# Side-chain substitutions in a minibinder against a nuclear transport factor 2 family protein

The target is a nuclear transport factor 2 family protein from Pseudomonadota: MDTDARALHSLAQTYFDGAYEMDADKFASIFHPSSSVTKVGDDGNVNVTPIGTWLAAVRNMKAPKQQGLERRDQILSIDVDGELALLKLKLQIPPRYFTDMLSCLKVNGTWKIAQKVMTSKT

The starting design is a 63-residue minibinder: SEEEERRLERRLQALRQQLRNASPEERPAIRREMQDVIGQLAKFDEDFPYGSPRMQRFVRLMQ

Backbone model:
């Protein structure tokens, strides 16, 4: 496993733990400040949430860990092309099931999430 | 509580008005406060950050 693949695997683990714990600091450590979270909302509109606002919400939400919920986290793929990468992840924290695509850039030698596009179902 | 939620919503609308009237130098601080209020409102919306239409309307107020 090369150095970039190892770093992106570690980023994915931090991401999984951030989601399970609702730990905004863990997320802030791996998201670029200019990033955003994009999904289709329940009304069918495309929602784009700047990461700062998304993190503020995370700080106020009850963690799956606090609720004792089961989790199953999967890295479906890590695709690296130089200083660009795409992570495809699946998080199963019942009753919610997430599929996340994280577009990552290597910024000053450190991998950061530049964009998160996701879907969820119950 | 419903009282806390309504208070936060009123605060957000007041901040929106301040933002509309603010100088370029004042805007970043107002946006940061709006961001914090929206974060606090998230606990009254089980779907955010996952896609609640109401919370997305709040996010657009910062723009």
């Amino acid at each position: 496993m090369d150095t970039d693949a190892r770093a992106l695997h570690s980023l994915a683990q931090t991401y999984f733990d951030g989601a399970y714990e609702m730990d905004a600091d863990k997320f802030a450590s791996i998201f670029h400040p200019s990033s955003s979270v994009t999904k289709v909302g329940d009304d069918g509109n495309v929602n784009v949430t700047p990461i700062g606002t998304w993190l503020a919400a995370v700080r106020n939400m009850k963690a799956p860990k606090q609720q004792g919920l089961e989790r199953r986290d999967q890295i479906l793929s890590i695709d690296v092309d130089g200083e660009l990468a795409l992570l495809k992840l699946k998080l199963q924290i019942p009753p919610r099931y997430f599929t996340d695509m994280l577009s990552c850039l290597k910024v000053n030698g450190t991998w950061k999430i530049a964009q998160k596009v996701m879907t969820s179902k119950t | 509580s419903e009282e806390e939620e309504r208070r936060l919503e009123r605060r957000l609308q007041a901040l929106r008005q301040q933002l509309r009237n603010a100088s370029p130098e004042e805007r970043p601080a107002i946006r940061r406060e709006m961001q914090d209020v929206i974060g606090q409102l998230a606990k009254f919306d089980e779907d955010f950050p996952y896609g609640s239409p109401r919370m997305q309307r709040f996010v657009r107020l910062m723009q």

The site spans a helical stretch of the target and the strands beside it. Binder helix 2 lies against target G52, T53, A57 and N60. The loop that follows reaches the nonpolar target residues W54, M61 and F98 and the charged R96, while binder helix 3 meets target D43, N47 and T49.

All structures and outcomes here are computed, and none has been confirmed by experiment. Each candidate is made from the working design, the best so far, and compared with it.

## G39E and V59M

Binder G39 makes a backbone hydrogen bond to target N60, and binder V59 rests on target T49. The predicted effect of G39E and V59M on binding is strongly negative, and both are discarded. The candidate cannot be placed reliably on the target. Both substitutions add bulk at contact points, so crowding is plausible, but neither can be singled out.

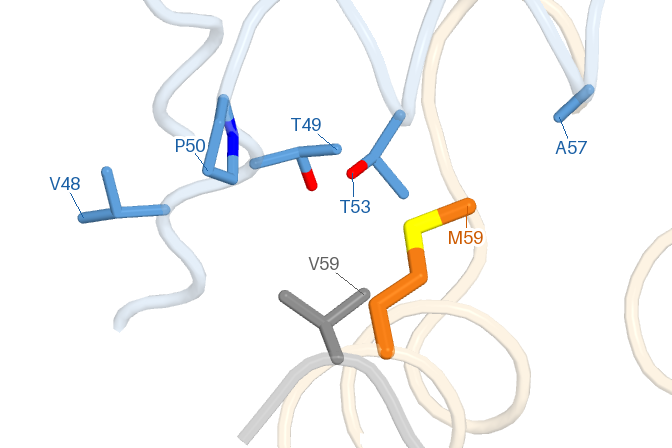
V59M, with the old side chain in gray, the new one in orange and target residues including T49, P50 and T53 in blue. These views use one predicted model apiece and draw its polar contacts as dashes; the text follows the consensus of the predictions, so the two can differ.

## G39I and F48M

Isoleucine replaces the same glycine beside target N60, and methionine replaces loop residue F48, which touches target A57. With G39I and F48M in place, the binder is predicted to underperform the working design by far, and neither is kept. Again no dependable arrangement emerges. The shared loss of G39 suggests little room there, although each candidate carries a second change.

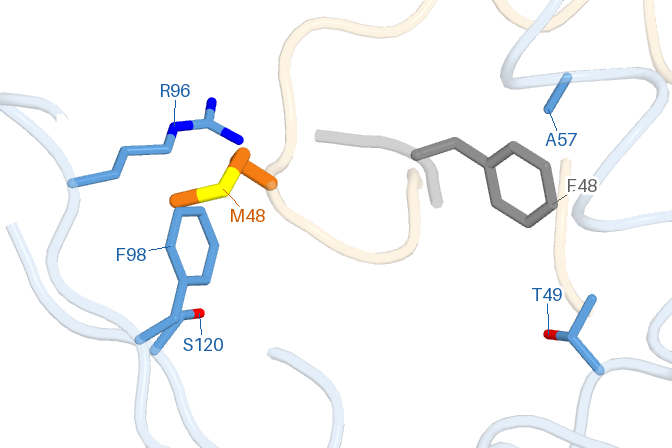
F48M laid onto the earlier design's pose, with target A57, R96 and F98.

## P53E

Binder P53, early in helix 3, lies against target D43. With P53E, the modelled complex seems more tightly bound, and the substitution is adopted. The glutamate still touches target D43, bringing two negative charges together, so the contacts do not explain the gain. Releasing the proline's backbone constraint may help.

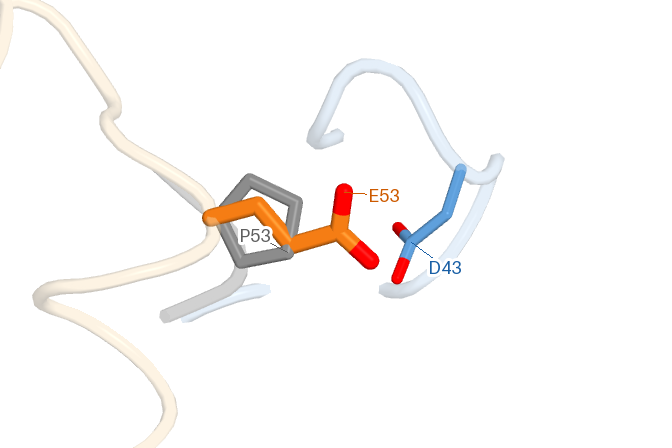
P53E beside target D43.

## A42Q

In the working design, A42 of helix 2 sits against target A57 and M61. The computed effect of A42Q on binding is strongly negative, so alanine stays. The candidate has no well-defined position on the target, probably because glutamine is too long for the space between the helices.

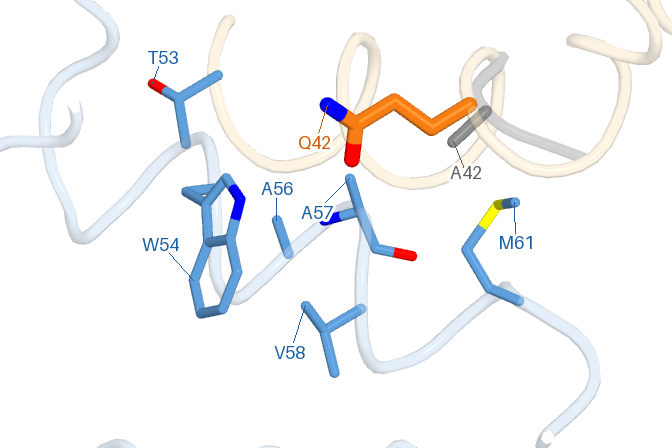
A42Q laid onto the earlier design's pose, with target W54, A57 and M61.

## K43R and Q56H

Binder K43 touches target N60, while binder Q56 touches target N47 and hydrogen-bonds to target T49 and the V48 backbone. With K43R and Q56H in place, the binder is predicted to outperform the working design, and both are carried forward.

Arginine keeps the contact with target N60, and histidine both touches and hydrogen-bonds to target N47. Binder E53 and M55 also gain contacts with target D42 and W54, respectively. Helix 3 may be better seated, though either substitution could be responsible.

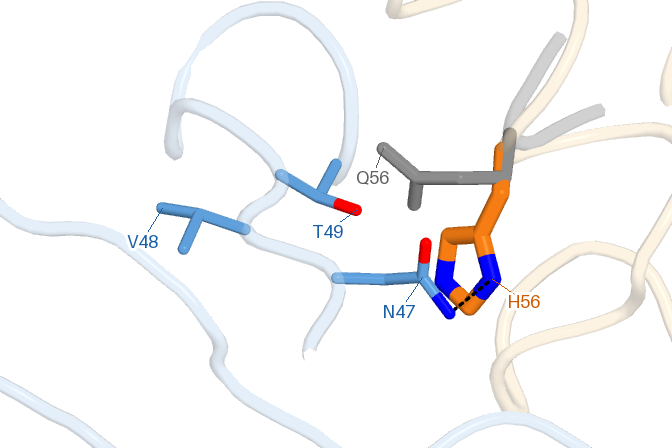
Q56H with target N47, V48 and T49.

## Y50F and Q63F

Binder Y50 lies against target M22, R96 and F98, whereas the terminal Q63 has no lasting contact. With Y50F and Q63F, the modelled complex seems much more loosely bound, and the pair is dropped.

Binder F50 adds target I93, and binder F63 reaches target P50. However, binder P49 loses its backbone hydrogen bond to target W54, and binder M55 and V59 leave target W54 and T49. The new contacts may come at the cost of displacing helix 3.

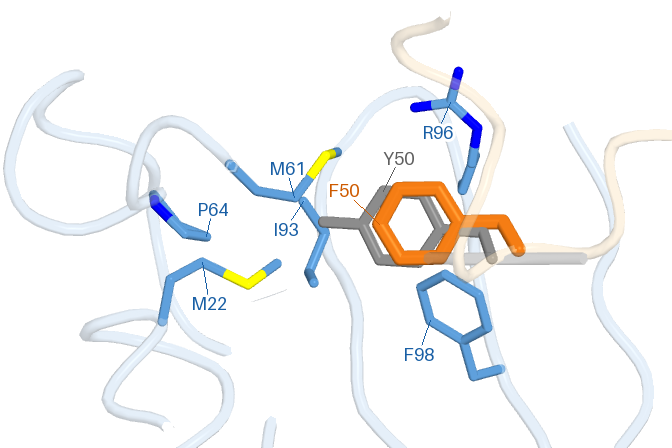
Y50F among target M22, I93, R96 and F98.

## G51S

Binder loop residue G51 only grazes target K39. The predicted effect of G51S on binding is strongly negative, and glycine remains. Serine brushes target K39, D42 and S120, while binder Y50 leaves target R96, binder M55 leaves target W54, and binder H56 loses its hydrogen bond. The loop may need a conformation that glycine adopts more easily.

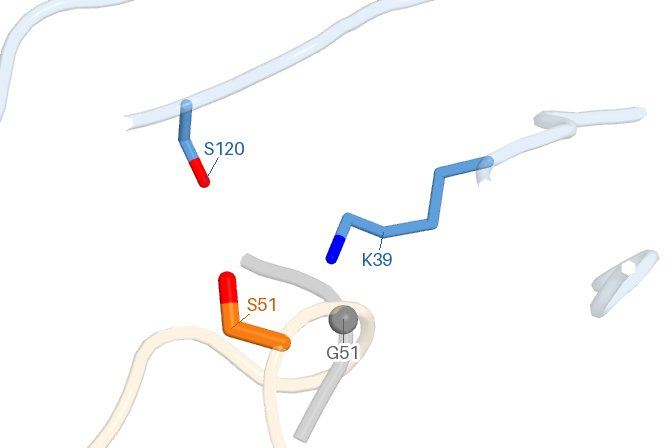
G51S near target K39 and S120.

## M55F and H56F

Binder M55 touches target W54, and binder H56 hydrogen-bonds to target N47. With M55F and H56F in place, the binder is expected to outperform the working design, and both are retained.

The ring at 55 meets target T49 and T53, and the ring at 56 covers target K39, G41 and N47. Together they probably bury enough surface to outweigh the lost hydrogen bond, since even polar residues offer carbon atoms for packing.

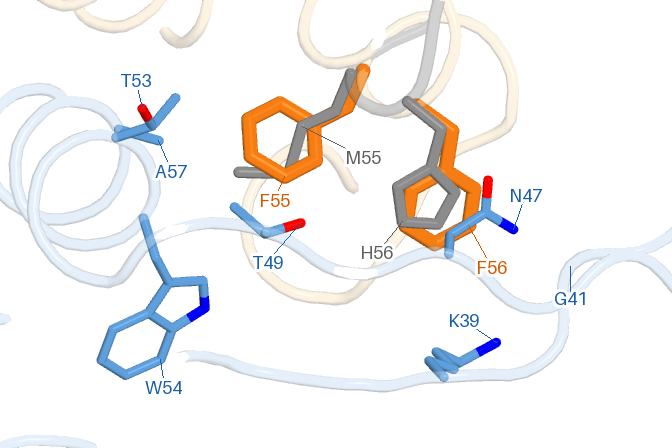
M55F and H56F with target K39, G41, N47, T49 and T53.

## Y50F and G51S

Binder Y50 still contacts target M22, R96 and F98, and binder G51 lies just within reach of target K39. With Y50F and G51S, the computed complex seems more loosely bound, so the working design stands.

The phenylalanine keeps target M22 and shifts to W54, V58 and M118, while the serine hydrogen-bonds to target S120. Binder F48 takes over the tyrosine's contacts and binder P49 loses its backbone hydrogen bond, suggesting a costly rearrangement of the loop.

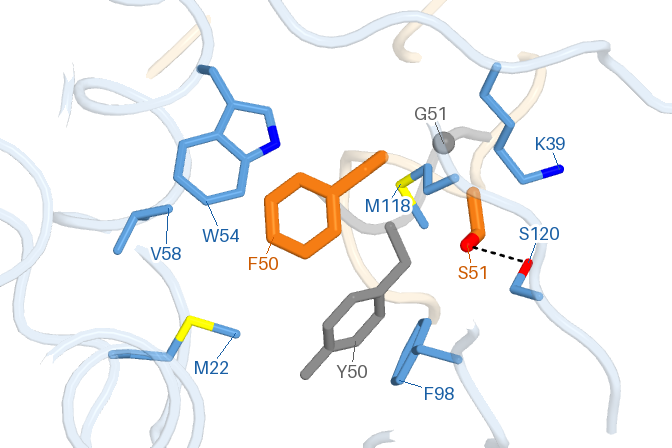
Y50F and G51S with target M22, W54, V58, M118 and S120.

## G51S alongside F55 and F56

Serine alone now replaces binder G51, the glycine skimming target K39. The modelled effect of G51S on binding is negative, and it is set aside. Serine makes only glancing contacts, binder Y50 trades target M22 and R96 for M118, and binder P49 again loses its hydrogen bond. Serine could therefore account for the previous result too.

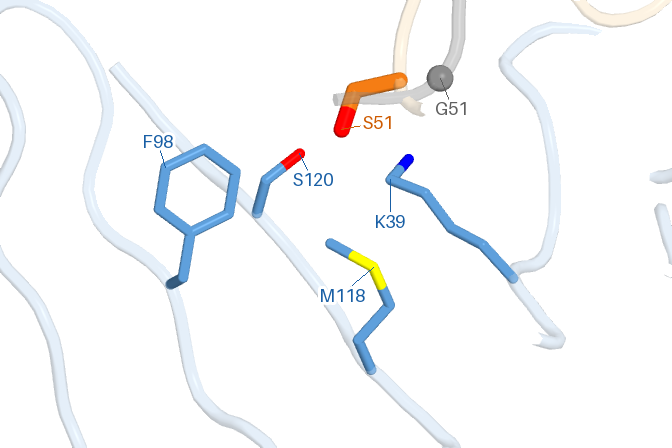
G51S with target K39, F98, M118 and S120.

## Y50F and R54K

This candidate removes the hydroxyl from binder Y50, next to target M22, R96 and F98, and changes binder R54, which has no stable partner. With Y50F and R54K in place, the binder is predicted to roughly match the working design, and neither is adopted. The ring contacts target M22, W54, M61 and F98, while the lysine stays free. Exchanging target R96 for nonpolar neighbours may be an even trade here.

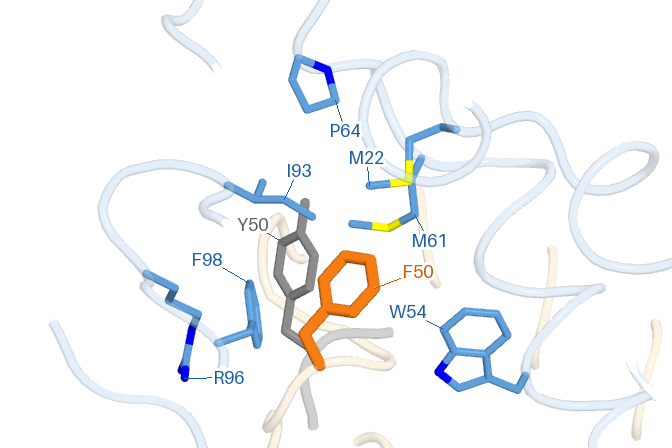
Y50F with target M22, W54, M61 and F98.

## R43N and D47W

Binder R43 rests on target N60, and binder D47 forms a salt bridge with target R96. With R43N and D47W, the modelled complex seems far more loosely bound, and both are rejected. Asparagine scarcely reaches target N60, and tryptophan finds no steady partner. Losing the charge pair, the arginine's reach, or both could explain the decline.

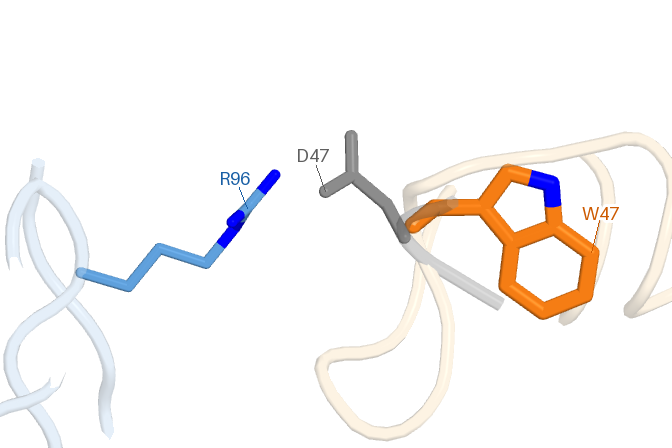
D47W near target R96.

## R43L

Binder R43, against target N60, now changes alone. The expected effect of R43L on binding is strongly negative, so arginine is kept. Leucine still touches target N60, and the contacts leave the result unexplained. A long, positively charged side chain may matter, as both leucine and asparagine lack that character.

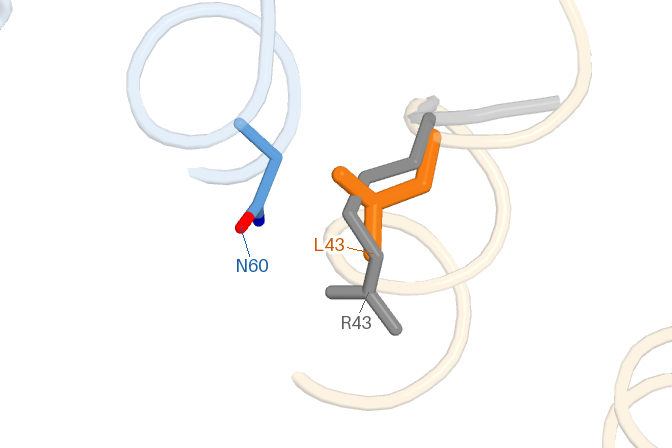
R43L beside target N60.

## E46F and P49A

Binder E46 lightly touches target M61 and R96. Binder P49 contacts target M61 and makes a backbone hydrogen bond to target W54. With E46F and P49A in place, the binder is computed to about match the working design, which stays unchanged. Phenylalanine remains peripheral, while alanine preserves the proline's interactions and adds target V58. Neither original side chain appears essential here.

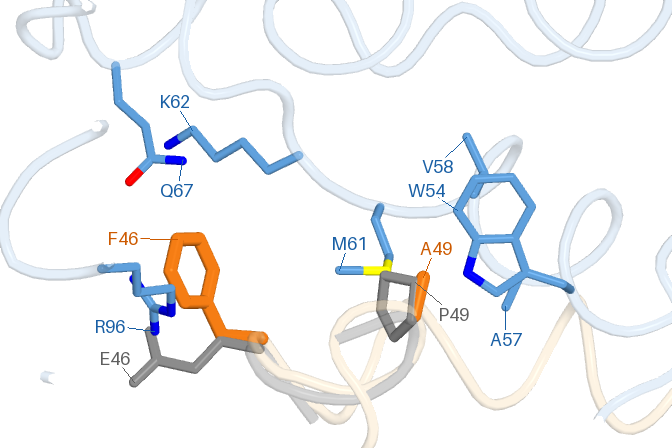
P49A and E46F with target W54, V58, M61 and R96.

## F48L and M62I

Binder F48 now only brushes target A57 and M61, while binder M62 lies on target P50 and T53. With F48L and M62I, the predicted complex seems much more loosely bound, and the pair is discarded.

Leucine reaches target F98, but isoleucine retains only a faint contact with target T53. Binder F55 also leaves that threonine, and binder Y50 exchanges target R96 for W54. The shorter, branched isoleucine may support helix 3 poorly, though the loop change could contribute.

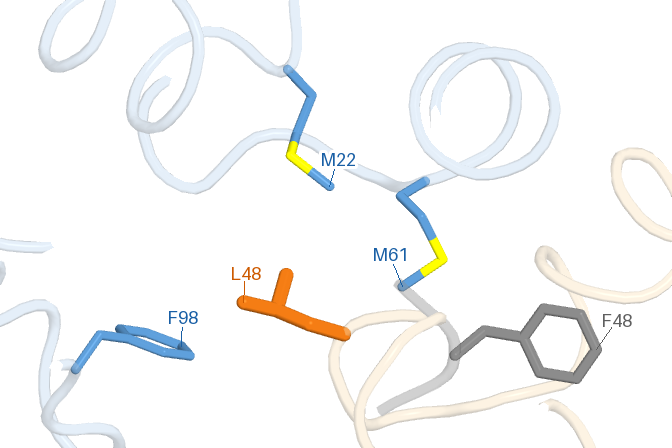
F48L with target M22, M61 and F98, the old binder laid onto the new pose.

## F48G and Y50F

Glycine replaces binder F48, at the fringe of target A57 and M61, and phenylalanine replaces binder Y50, against target M22, R96 and F98. The predicted effect of F48G and Y50F on binding is positive, and both enter the working design.

Binder F50 nestles among target M22, W54, V58, M61 and F98. Binder P49 trades its hydrogen bond for packing against target W54 and A57, and binder E46 gains a salt bridge to target R96, although binder F55 and F56 give up some contact. Glycine may let the loop settle around the ring, but neither substitution is tested alone.

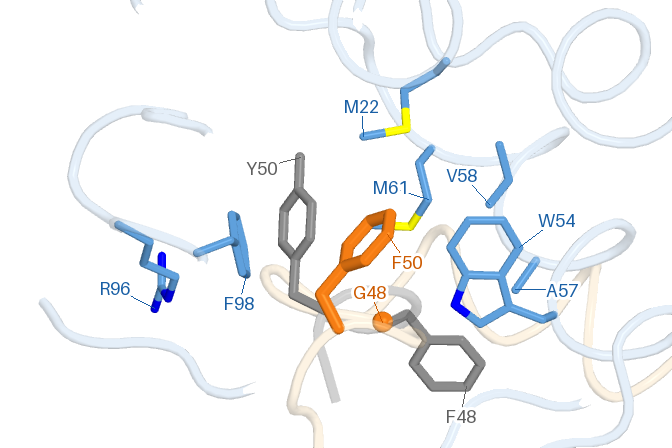
Y50F and F48G with target M22, W54, V58, M61 and F98.

## D47Q and F50Q

Binder D47 pairs with target R96, and binder F50 occupies the nonpolar patch just described. With D47Q and F50Q in place, the binder is predicted to underperform the working design, and neither is kept. Binder Q50 retains only target F98, both salt bridges to target R96 disappear, and binder M62 leaves target T53. A neutral amide probably stands in poorly for a charge or a ring, though their shares cannot be separated.

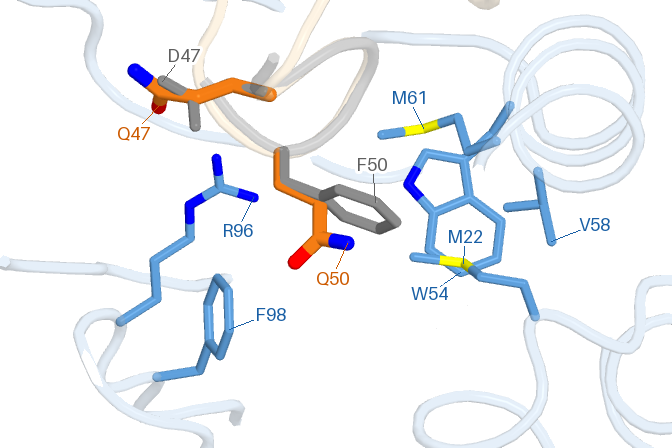
F50Q and D47Q with target M22, W54, M61, R96 and F98.

## The final design

The best design overall carries K43R, F48G, Y50F, P53E, M55F and Q56F. It is predicted to bind far better than the starting design, and its interface is modelled with confidence.

Its sequence is: SEEEERRLERRLQALRQQLRNASPEERPAIRREMQDVIGQLARFDEDGPFGSERFFRFVRLMQ

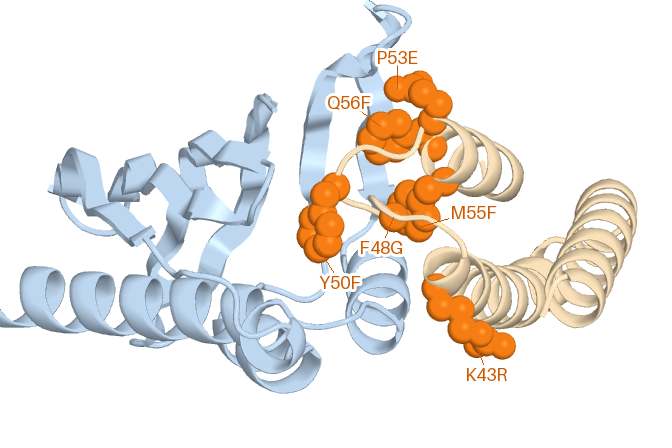
The final complex, with the target in pale blue, the binder in pale orange and side chains that differ from the start as orange spheres.

## What this target wants from a binder

On binder helix 2, the predictions favor small residues facing the target's helix: glycine at 39 by N60 and alanine at 42 by A57. Binder Q35 and I38 hold target T53, and arginine at 43 is preferred over leucine against target N60.

In the binder loop, they favor phenylalanine at 50, paired with glycine at 48, to cover target M22, W54, V58, M61 and F98. Acidic residues at 46 and 47 complement target R96, a compact residue suits 49, and glycine is preferred at 51.

On binder helix 3, they favor glutamate over proline at 53, despite the nearby target D42 and D43, and aromatic rings at 55 and 56 against target T49, A57, K39 and N47. Binder V59 and M62 extend the packing over target T49, P50 and T53, and binder R60 hydrogen-bonds to target N47.

The predictions argue most directly against glutamine at 42, leucine at 43 and serine at 51. Paired substitutions also counsel caution in enlarging 39 or 59, removing the charge at 47, placing glutamine at 50, shortening 62 or adding a ring at 63.